# Nanobody variants at the interface with YlxQ

The target was the putative ribosomal protein YlxQ from Clostridiaceae.

Target sequence: MVDKFLQFMGLIKRAGKLLEGYNKCEEAIRRNRVHFVIMSQDVSKNTWEKFLNYNDKYKVPVVKTIYTGEEIGNAIGSSEIKVVGVTDKNMGKALMNLLKKNEKL

Starting nanobody, numbered sequentially rather than by an antibody scheme: QLQLVESGGGLVQAGGSLRLSCTASGSMNLAGWFRQGPGKEREFVAVIDADDGSAYYVDSVKGRFTISRDNAKNTLYLQMNSLKSEDTAVYYCAATSATSPSNRVYWGKGTRVTVSS

Folding the sequences together gives this model.
Amino acid sequence: MVDKFLQFMGLIKRAGKLLEGYNKCEEAIRRNRVHFVIMSQDVSKNTWEKFLNYNDKYKVPVVKTIYTGEEIGNAIGSSEIKVVGVTDKNMGKALMNLLKKNEKL
Amino acid sequence: QLQLVESGGGLVQAGGSLRLSCTASGSMNLAGWFRQGPGKEREFVAVIDADDGSAYYVDSVKGRFTISRDNAKNTLYLQMNSLKSEDTAVYYCAATSATSPSNRVYWGKGTRVTVSS
């Protein structure tokens, strides 16, 4: 079964609207260019807490997902990536909705 | 391999309508439309979940464009109403396969839409 959340992340990358990695996401958040931040299940506590602070300060949605950094990287044709950001508002909303469909309680 | 063929593009007056079609060689999982205007980067227009029909649109087309699919025909549609000159672009169908590797996106060659005033 092919995961629609991961497939759409790949589509966002092909559209040029995906930021890959901690540094790019952090820079873009400060410039108010990010509409949704996704973090891997295995992101470090320090990184998670830092992006929670950015969520409070910049009002950008931040979610820790069930996917490992390896799964995220593989979905976008890249190495392991634990933080990605979406720079398009509507694609970010669509991705969020697909995440809600795929997550287990 | 998923092959995608768009059709339905053409010349239309502002305020008019067009319906684009995209026929796929197999079952689609996610399917969508992108467009590229003159001298611009390719931009997202709409995407549909082929299973449940959930659709998401760029803000500039909400209320004017409707994405839909016919899974029995492996066909994706874009109904474009109230067209504006800013909608002039080459429209590309994009889809993922229900059976292909998770990160592969397939693209059509595009169909041109020209909206004249």

All structures were computed models of the nanobody with its target, and all outcomes were predictions rather than measurements.

## Around target Lys4 and Gln7

Changing binder aspartate 49 to arginine was predicted to be severely damaging. Asp49 had rested against target Lys4 and formed salt bridges with Lys4 and Lys101, whereas the mutant could not be placed reliably on the target. A positive charge between these lysines probably turned attraction into repulsion. The starting design remained the current lead.

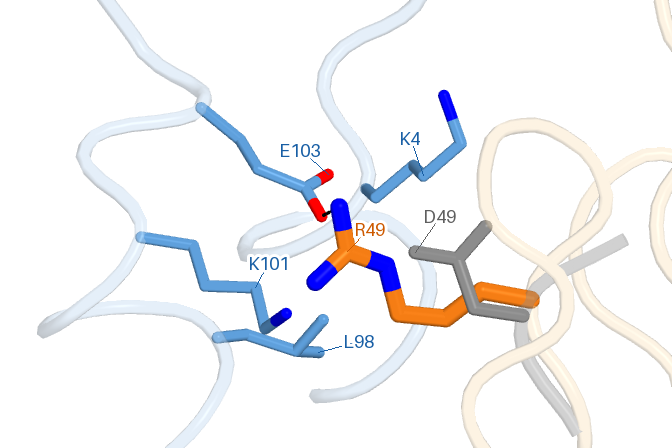
Binder aspartate 49 (gray) to arginine (orange), with target Lys4, Leu98, Lys101 and Glu103 in blue. Throughout, dashed lines are the polar contacts of just the one model drawn; only those that persist from model to model count as bonds in the text.

The change of binder asparagine 29 to serine was predicted to be advantageous and was carried forward. Asn29 had hydrogen-bonded to target Lys4, Gln7 and the Val2 backbone, and serine kept only the bond to Gln7. Elsewhere, binder Phe44 met target Phe8, binder Trp107 met target Leu11, and binder Lys62 no longer lay near the like-charged target Lys93. The smaller side chain may have let the nanobody settle more favorably.

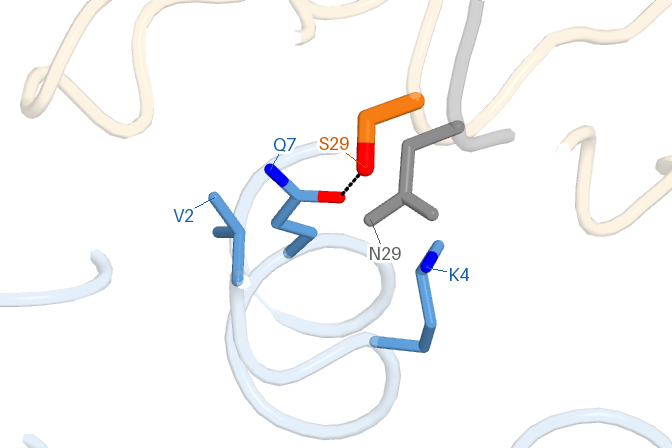
Binder asparagine 29 to serine, beside target Val2, Lys4 and Gln7.

## CDR3 and the target's terminal helices

A mutant combining binder tyrosine 56 to tryptophan, asparagine 103 to isoleucine and valine 105 to asparagine was expected to enhance affinity and became the current lead. Trp56 lay against target Ala94, Asn97 and Leu98, as tyrosine had. In the CDR3 loop, Ile103 pressed against target Ala75, which asparagine had only grazed. Asn105 retained contact with target Leu11 and added hydrogen bonds to Arg14 and the Gly10 backbone, which valine's side chain cannot make. Binder Trp107 also reached target Arg14, while binder Phe34 left target Leu11. No single change could be credited.

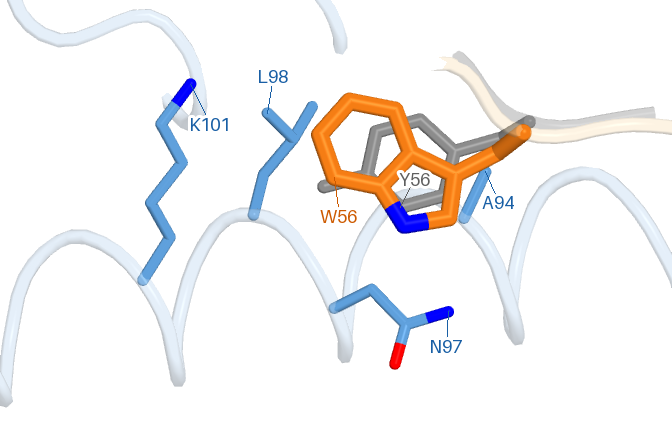
Binder tyrosine 56 to tryptophan, with target Ala94, Asn97, Leu98 and Lys101.

Together, binder threonine 99 to aspartate, proline 101 to serine and isoleucine 103 to tyrosine were predicted to stabilize the complex, and all were kept. Position 99 made no lasting contact in either form, and Ser101 only brushed target Val2. Where isoleucine had reached just target Ala75, Tyr103 also covered Val2, Asp3, Leu6 and Gln7 and hydrogen-bonded to the Asp3 backbone. This broader contact was a plausible contributor, although the changes were not separated.

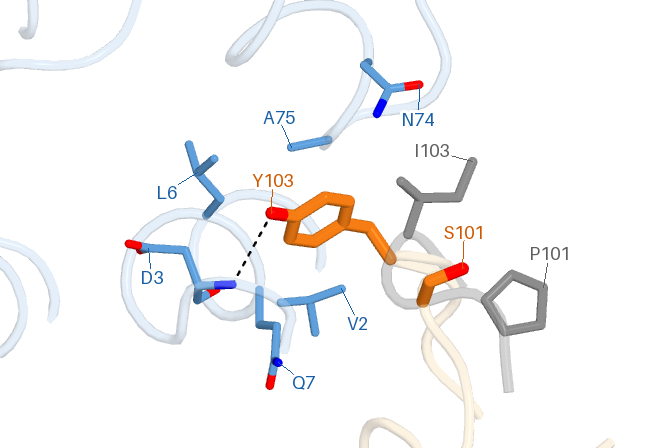
Binder isoleucine 103 to tyrosine and proline 101 to serine, near target Val2, Asp3, Leu6, Gln7 and Ala75.

On its own, binder tyrosine 103 to arginine was expected to reduce affinity. Arginine still touched target Leu6 and Ala75 but gave up Val2, Asp3 and Gln7, including the backbone hydrogen bond. A flexible, charged chain apparently covered this patch less well than a broad aromatic ring, and Tyr103 stayed.

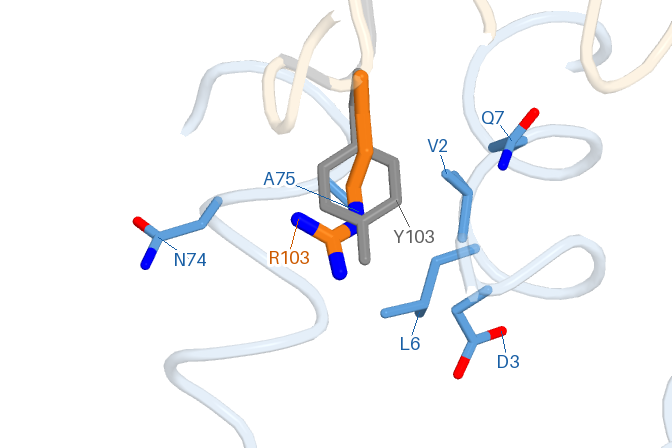
Binder tyrosine 103 to arginine, among target Val2, Asp3, Leu6, Gln7 and Ala75.

Changing binder serine 29 to tryptophan was predicted to destabilize the complex greatly. The indole lay against target Val2 and Lys4, but the hydrogen bond to Gln7 disappeared, and neighboring binder Leu30 lost its contacts with target Lys4 and Gln7. The added bulk probably displaced the loop, and the current lead kept serine.

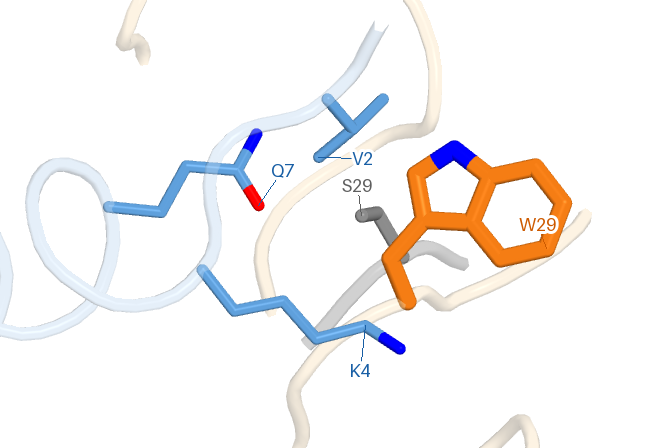
Binder serine 29 to tryptophan, with target Val2, Lys4 and Gln7.

## Binder positions 56 and 105

The combination of binder tryptophan 56 to tyrosine, serine 101 to glycine and asparagine 105 to valine was predicted to be damaging and was not kept. Contacts at positions 56 and 101 were essentially unchanged. Val105 leaned on target Leu11 and Arg14, and binder Phe34 regained target Leu11, but the hydrogen bond to the target Gly10 backbone was lost. The extra nonpolar contact may not have compensated for that bond.

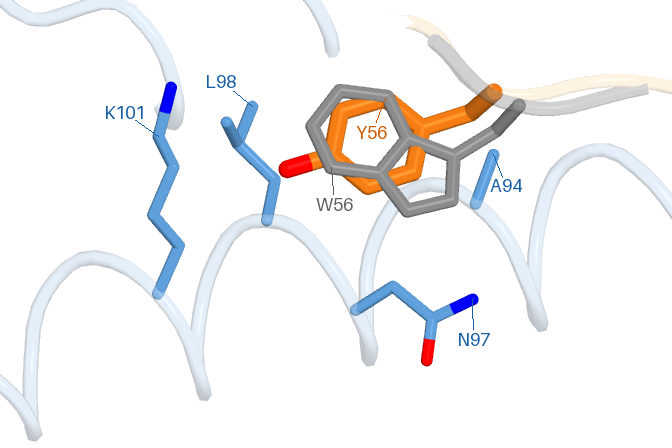
Binder tryptophan 56 to tyrosine, facing target Ala94, Asn97, Leu98 and Lys101.

With binder aspartate 51 to tryptophan, tryptophan 56 to glutamate and asparagine 105 to tyrosine, affinity was expected to fall sharply. No dependable model of the complex emerged. The changes removed a salt-bridge partner of target Lys4, put a charge where a ring had covered target Ala94 and Leu98, and added bulk near target Gly10. Any of these could have contributed, and none was retained.

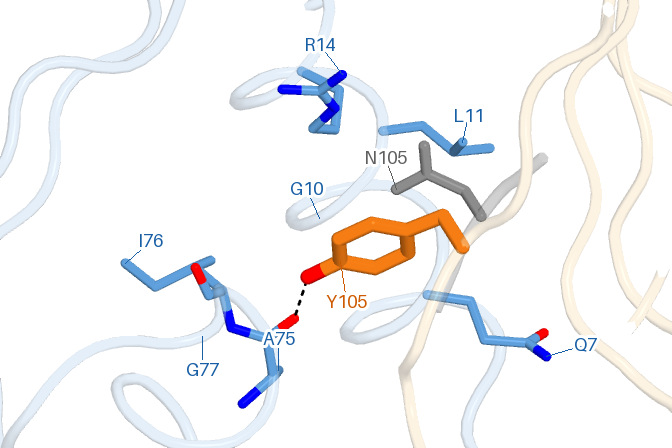
Binder asparagine 105 to tyrosine, near target Gln7, Gly10, Leu11, Arg14 and Ala75.

A mutant carrying binder tryptophan 56 to tyrosine, tyrosine 103 to proline and asparagine 105 to valine was predicted to be highly damaging. Tyr56 preserved the contacts of tryptophan, Val105 again lacked the bond to target Gly10, and Pro103 touched only target Ala75. The earlier mutant with Tyr56, Gly101 and Val105 had suffered less, suggesting an added cost from losing the Tyr103 ring or constraining the loop with proline. The current lead stood.

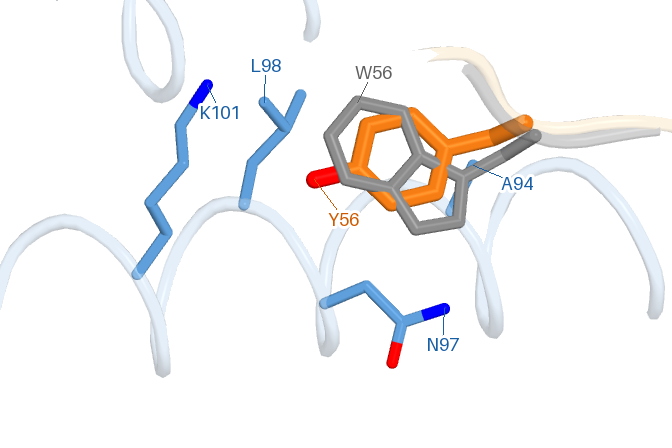
Binder tryptophan 56 to tyrosine, alongside target Ala94, Asn97, Leu98 and Lys101.

## Binder positions 29 and 102

Introduced together, binder serine 29 to isoleucine, serine 102 to glycine and tyrosine 103 to threonine were expected to reduce affinity substantially and were set aside. Ile29 exchanged the hydrogen bond to target Gln7 for contact with Val2 and Lys4, much as tryptophan had. Neither Gly102 nor Thr103 held on to the target, and binder Asn105 lost its bond to target Gly10, suggesting that CDR3 had loosened.

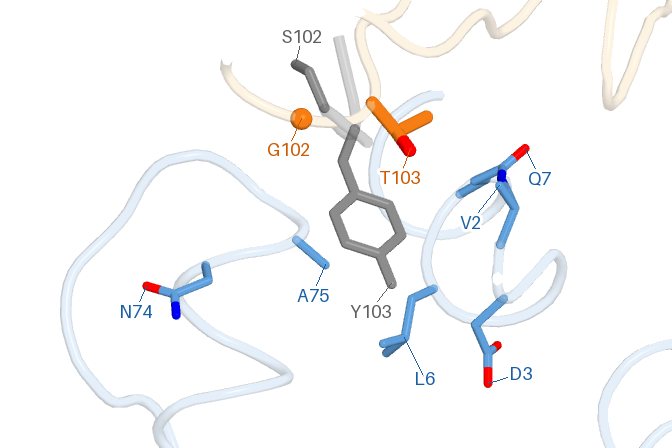
Binder tyrosine 103 to threonine and serine 102 to glycine, with target Val2, Asp3, Leu6, Gln7 and Ala75.

Binder serine 29 to aspartate, aspartate 52 to glutamate and serine 102 to tryptophan were jointly predicted to destabilize the complex strongly. Asp29 kept the bond to target Gln7 and gained a salt bridge to Lys4, but binder Asp49 lost its own bridge to that lysine, perhaps through competition. Glu52 only skimmed target Lys101, with which aspartate had paired. Although Trp102 reached target Asn74, binder Trp56 lost target Ala94 and binder Tyr103 lost target Leu6. New contacts seemed to come at the expense of established ones, and the mutant was dropped.

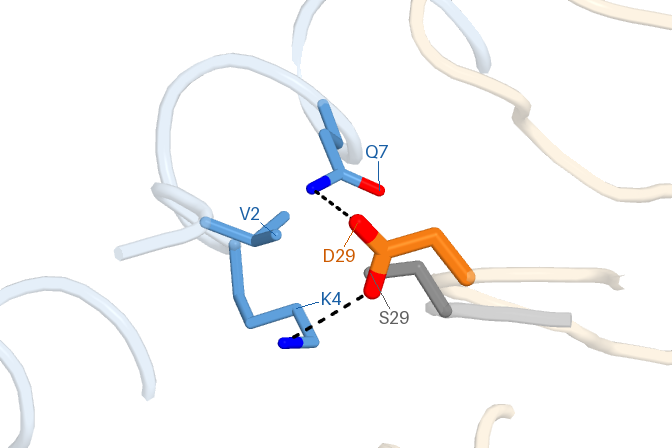
Binder serine 29 to aspartate, next to target Val2, Lys4 and Gln7.

For binder serine 29 to tyrosine, serine 102 to tyrosine and asparagine 105 to leucine, the predicted effect was severely damaging. The nanobody's placement was too uncertain to assign new contacts. Replacing the small polar partners of target Gln7 and Gly10 with larger residues offered a possible explanation. The current lead was unchanged.

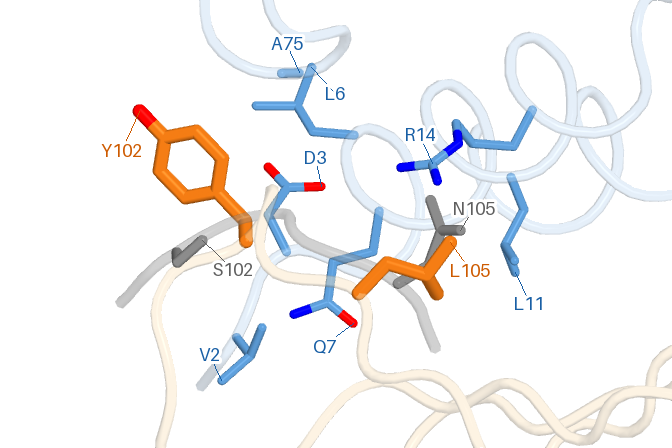
Binder asparagine 105 to leucine and serine 102 to tyrosine, near target Val2, Gln7, Leu11, Arg14 and Ala75.

Combining binder aspartate 52 to tyrosine, threonine 96 to asparagine and serine 102 to isoleucine was expected to reduce affinity greatly. Tyr52 forfeited the salt bridge to target Lys101 and, like Ile102, found no stable partner. Asn96 still touched target Gln7 but lacked threonine's hydrogen bond. These uncompensated polar losses probably mattered, and the changes were not kept.

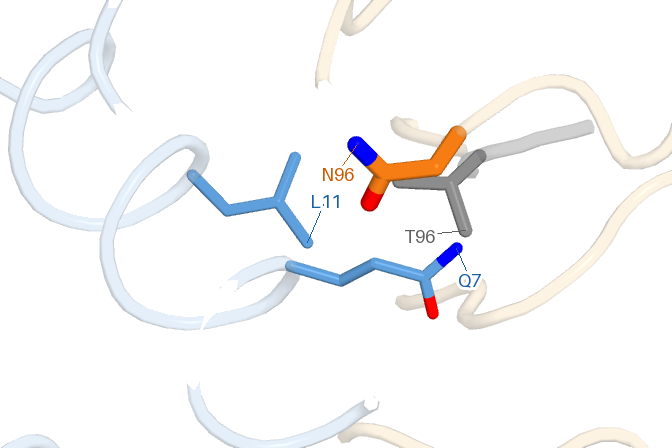
Binder threonine 96 to asparagine, with target Gln7 and Leu11.

## The target's basic residues and C-terminal helix

A mutant with binder aspartate 51 to methionine, serine 54 to tyrosine and asparagine 105 to glutamate was predicted to be very damaging and was discarded. Tyr54 made fuller contact with target Lys101 than serine had, and Glu105 formed a salt bridge with target Arg14. However, the bridge from position 51 to target Lys4 and the hydrogen bond to target Gly10 were gone, and the losses apparently outweighed the gains.

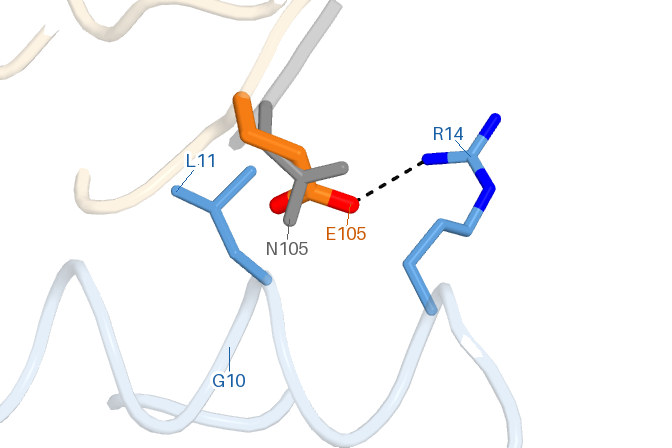
Binder asparagine 105 to glutamate, beside target Gly10, Leu11 and Arg14.

Made alone, binder tryptophan 56 to tyrosine was predicted to be tolerated, with essentially no effect. Tyrosine lost target Ala94 but stayed against Asn97 and Leu98, so either aromatic ring seemed adequate. This implied that the damage in earlier mutants containing this change had come mainly from its companions. The current lead retained Trp56.

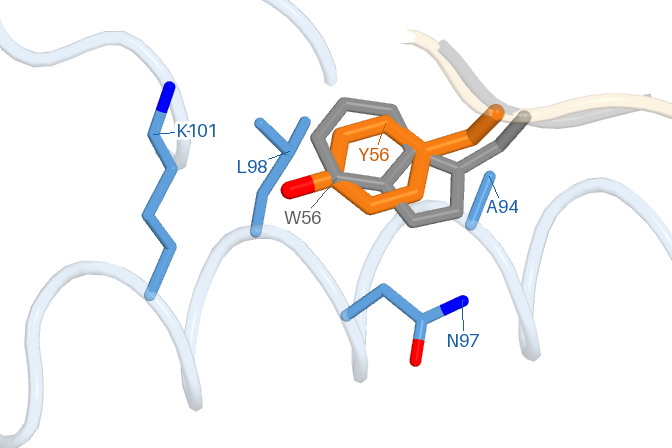
Binder tryptophan 56 to tyrosine, shown with target Ala94, Asn97, Leu98 and Lys101.

The set of binder aspartate 49 to tyrosine, tyrosine 103 to aspartate and asparagine 105 to serine was predicted to destabilize the complex severely and was not adopted. Modeling gave no trustworthy arrangement of the proteins. The mutant lacked the carboxylate between target Lys4 and Lys101, the ring over the target's N-terminus and the amide at target Gly10, so the individual costs could not be resolved.

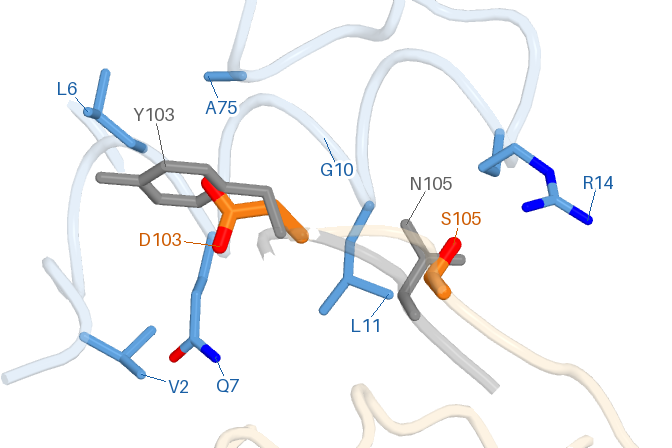
Binder tyrosine 103 to aspartate and asparagine 105 to serine, with target Val2, Leu6, Gln7, Gly10, Leu11 and Arg14.

## Around target Phe8 and Leu11

Changing binder asparagine 105 to glycine was expected to reduce affinity. The glycine backbone hydrogen-bonded to target Arg14, but the contacts with Gly10 and Leu11 vanished, and binder Arg104 came close to the like-charged target Arg14. Binder Trp56, Asp59 and Trp107 also lost contacts with target Ala94, Asn90 and Leu11, respectively. Asparagine, which was kept, appeared to help position the loop.

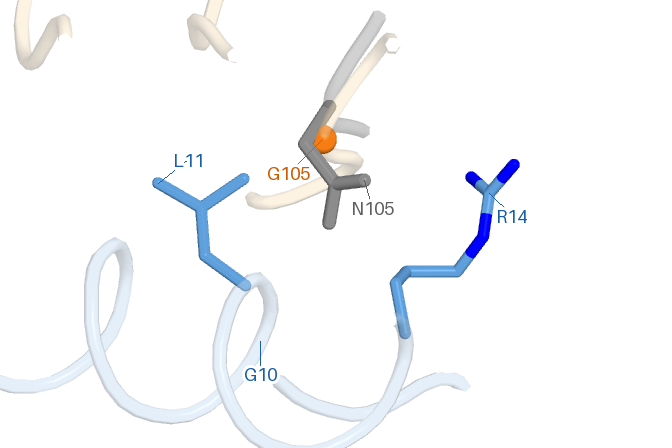
Binder asparagine 105 to glycine, facing target Gly10, Leu11 and Arg14.

In the binder framework, valine 47 to phenylalanine was predicted to be damaging. The ring preserved valine's contact with target Phe8 and reached Leu11, which binder Thr96 now also touched, but binder Phe44 lost target Phe8. The larger residue may have crowded an already well-filled hydrophobic cluster, and Val47 remained.

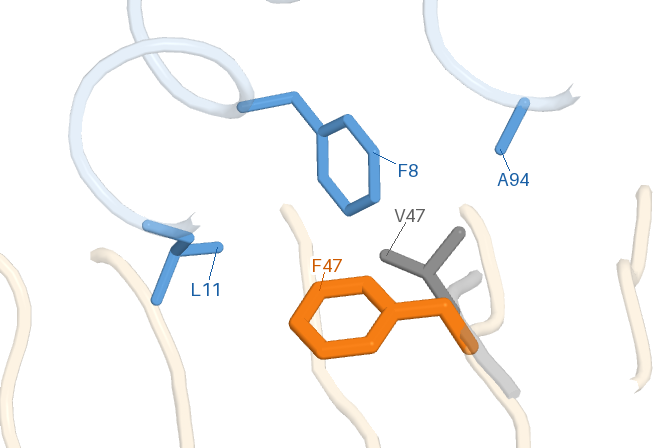
Binder valine 47 to phenylalanine, with target Phe8, Leu11 and Ala94.

## The interface as a whole

The best design differed from the start by Ser29, Trp56, Asp99, Ser101, Tyr103 and Asn105, and was predicted to form a far more stable complex.

Final sequence: QLQLVESGGGLVQAGGSLRLSCTASGSMSLAGWFRQGPGKEREFVAVIDADDGSAWYVDSVKGRFTISRDNAKNTLYLQMNSLKSEDTAVYYCAATSADSSSYRNYWGKGTRVTVSS

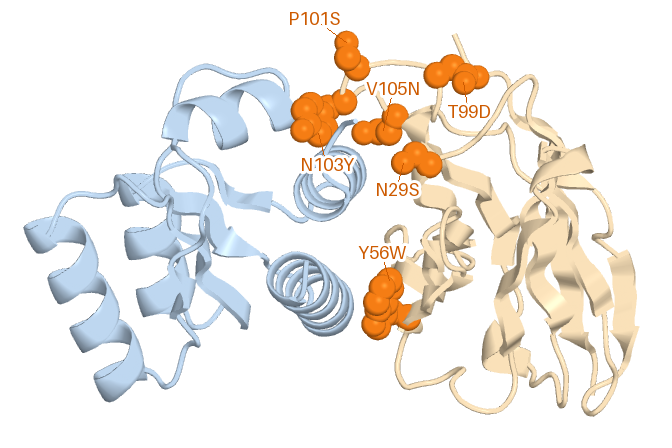
The final complex, with the target pale blue, the binder pale orange and side chains that differ from the start as orange spheres.

The predictions favored a binder that met target Lys4 and Lys101 with aspartates at 49, 51 and 52, although only Asp49 was tested alone. They also favored hydrophobic cover for target Phe8, Leu11, Ala15 and Met91, supplied by binder Leu30, Phe34, Phe44, Val47 and Trp107, and either tryptophan or tyrosine at binder position 56 against the target's C-terminal helix.

Along the target's N-terminal helix, the preferred binder residues were a small serine at 29, hydrogen-bonding with Thr96 to target Gln7, a broad tyrosine at 103, and an asparagine at 105 reaching the target Gly10 backbone. Single changes argued against arginine at binder positions 49 and 103, a bulky ring at 29 or 47, and glycine at 105. Added contacts were generally disfavored when they displaced the salt bridges, backbone hydrogen bonds or hydrophobic packing of this arrangement.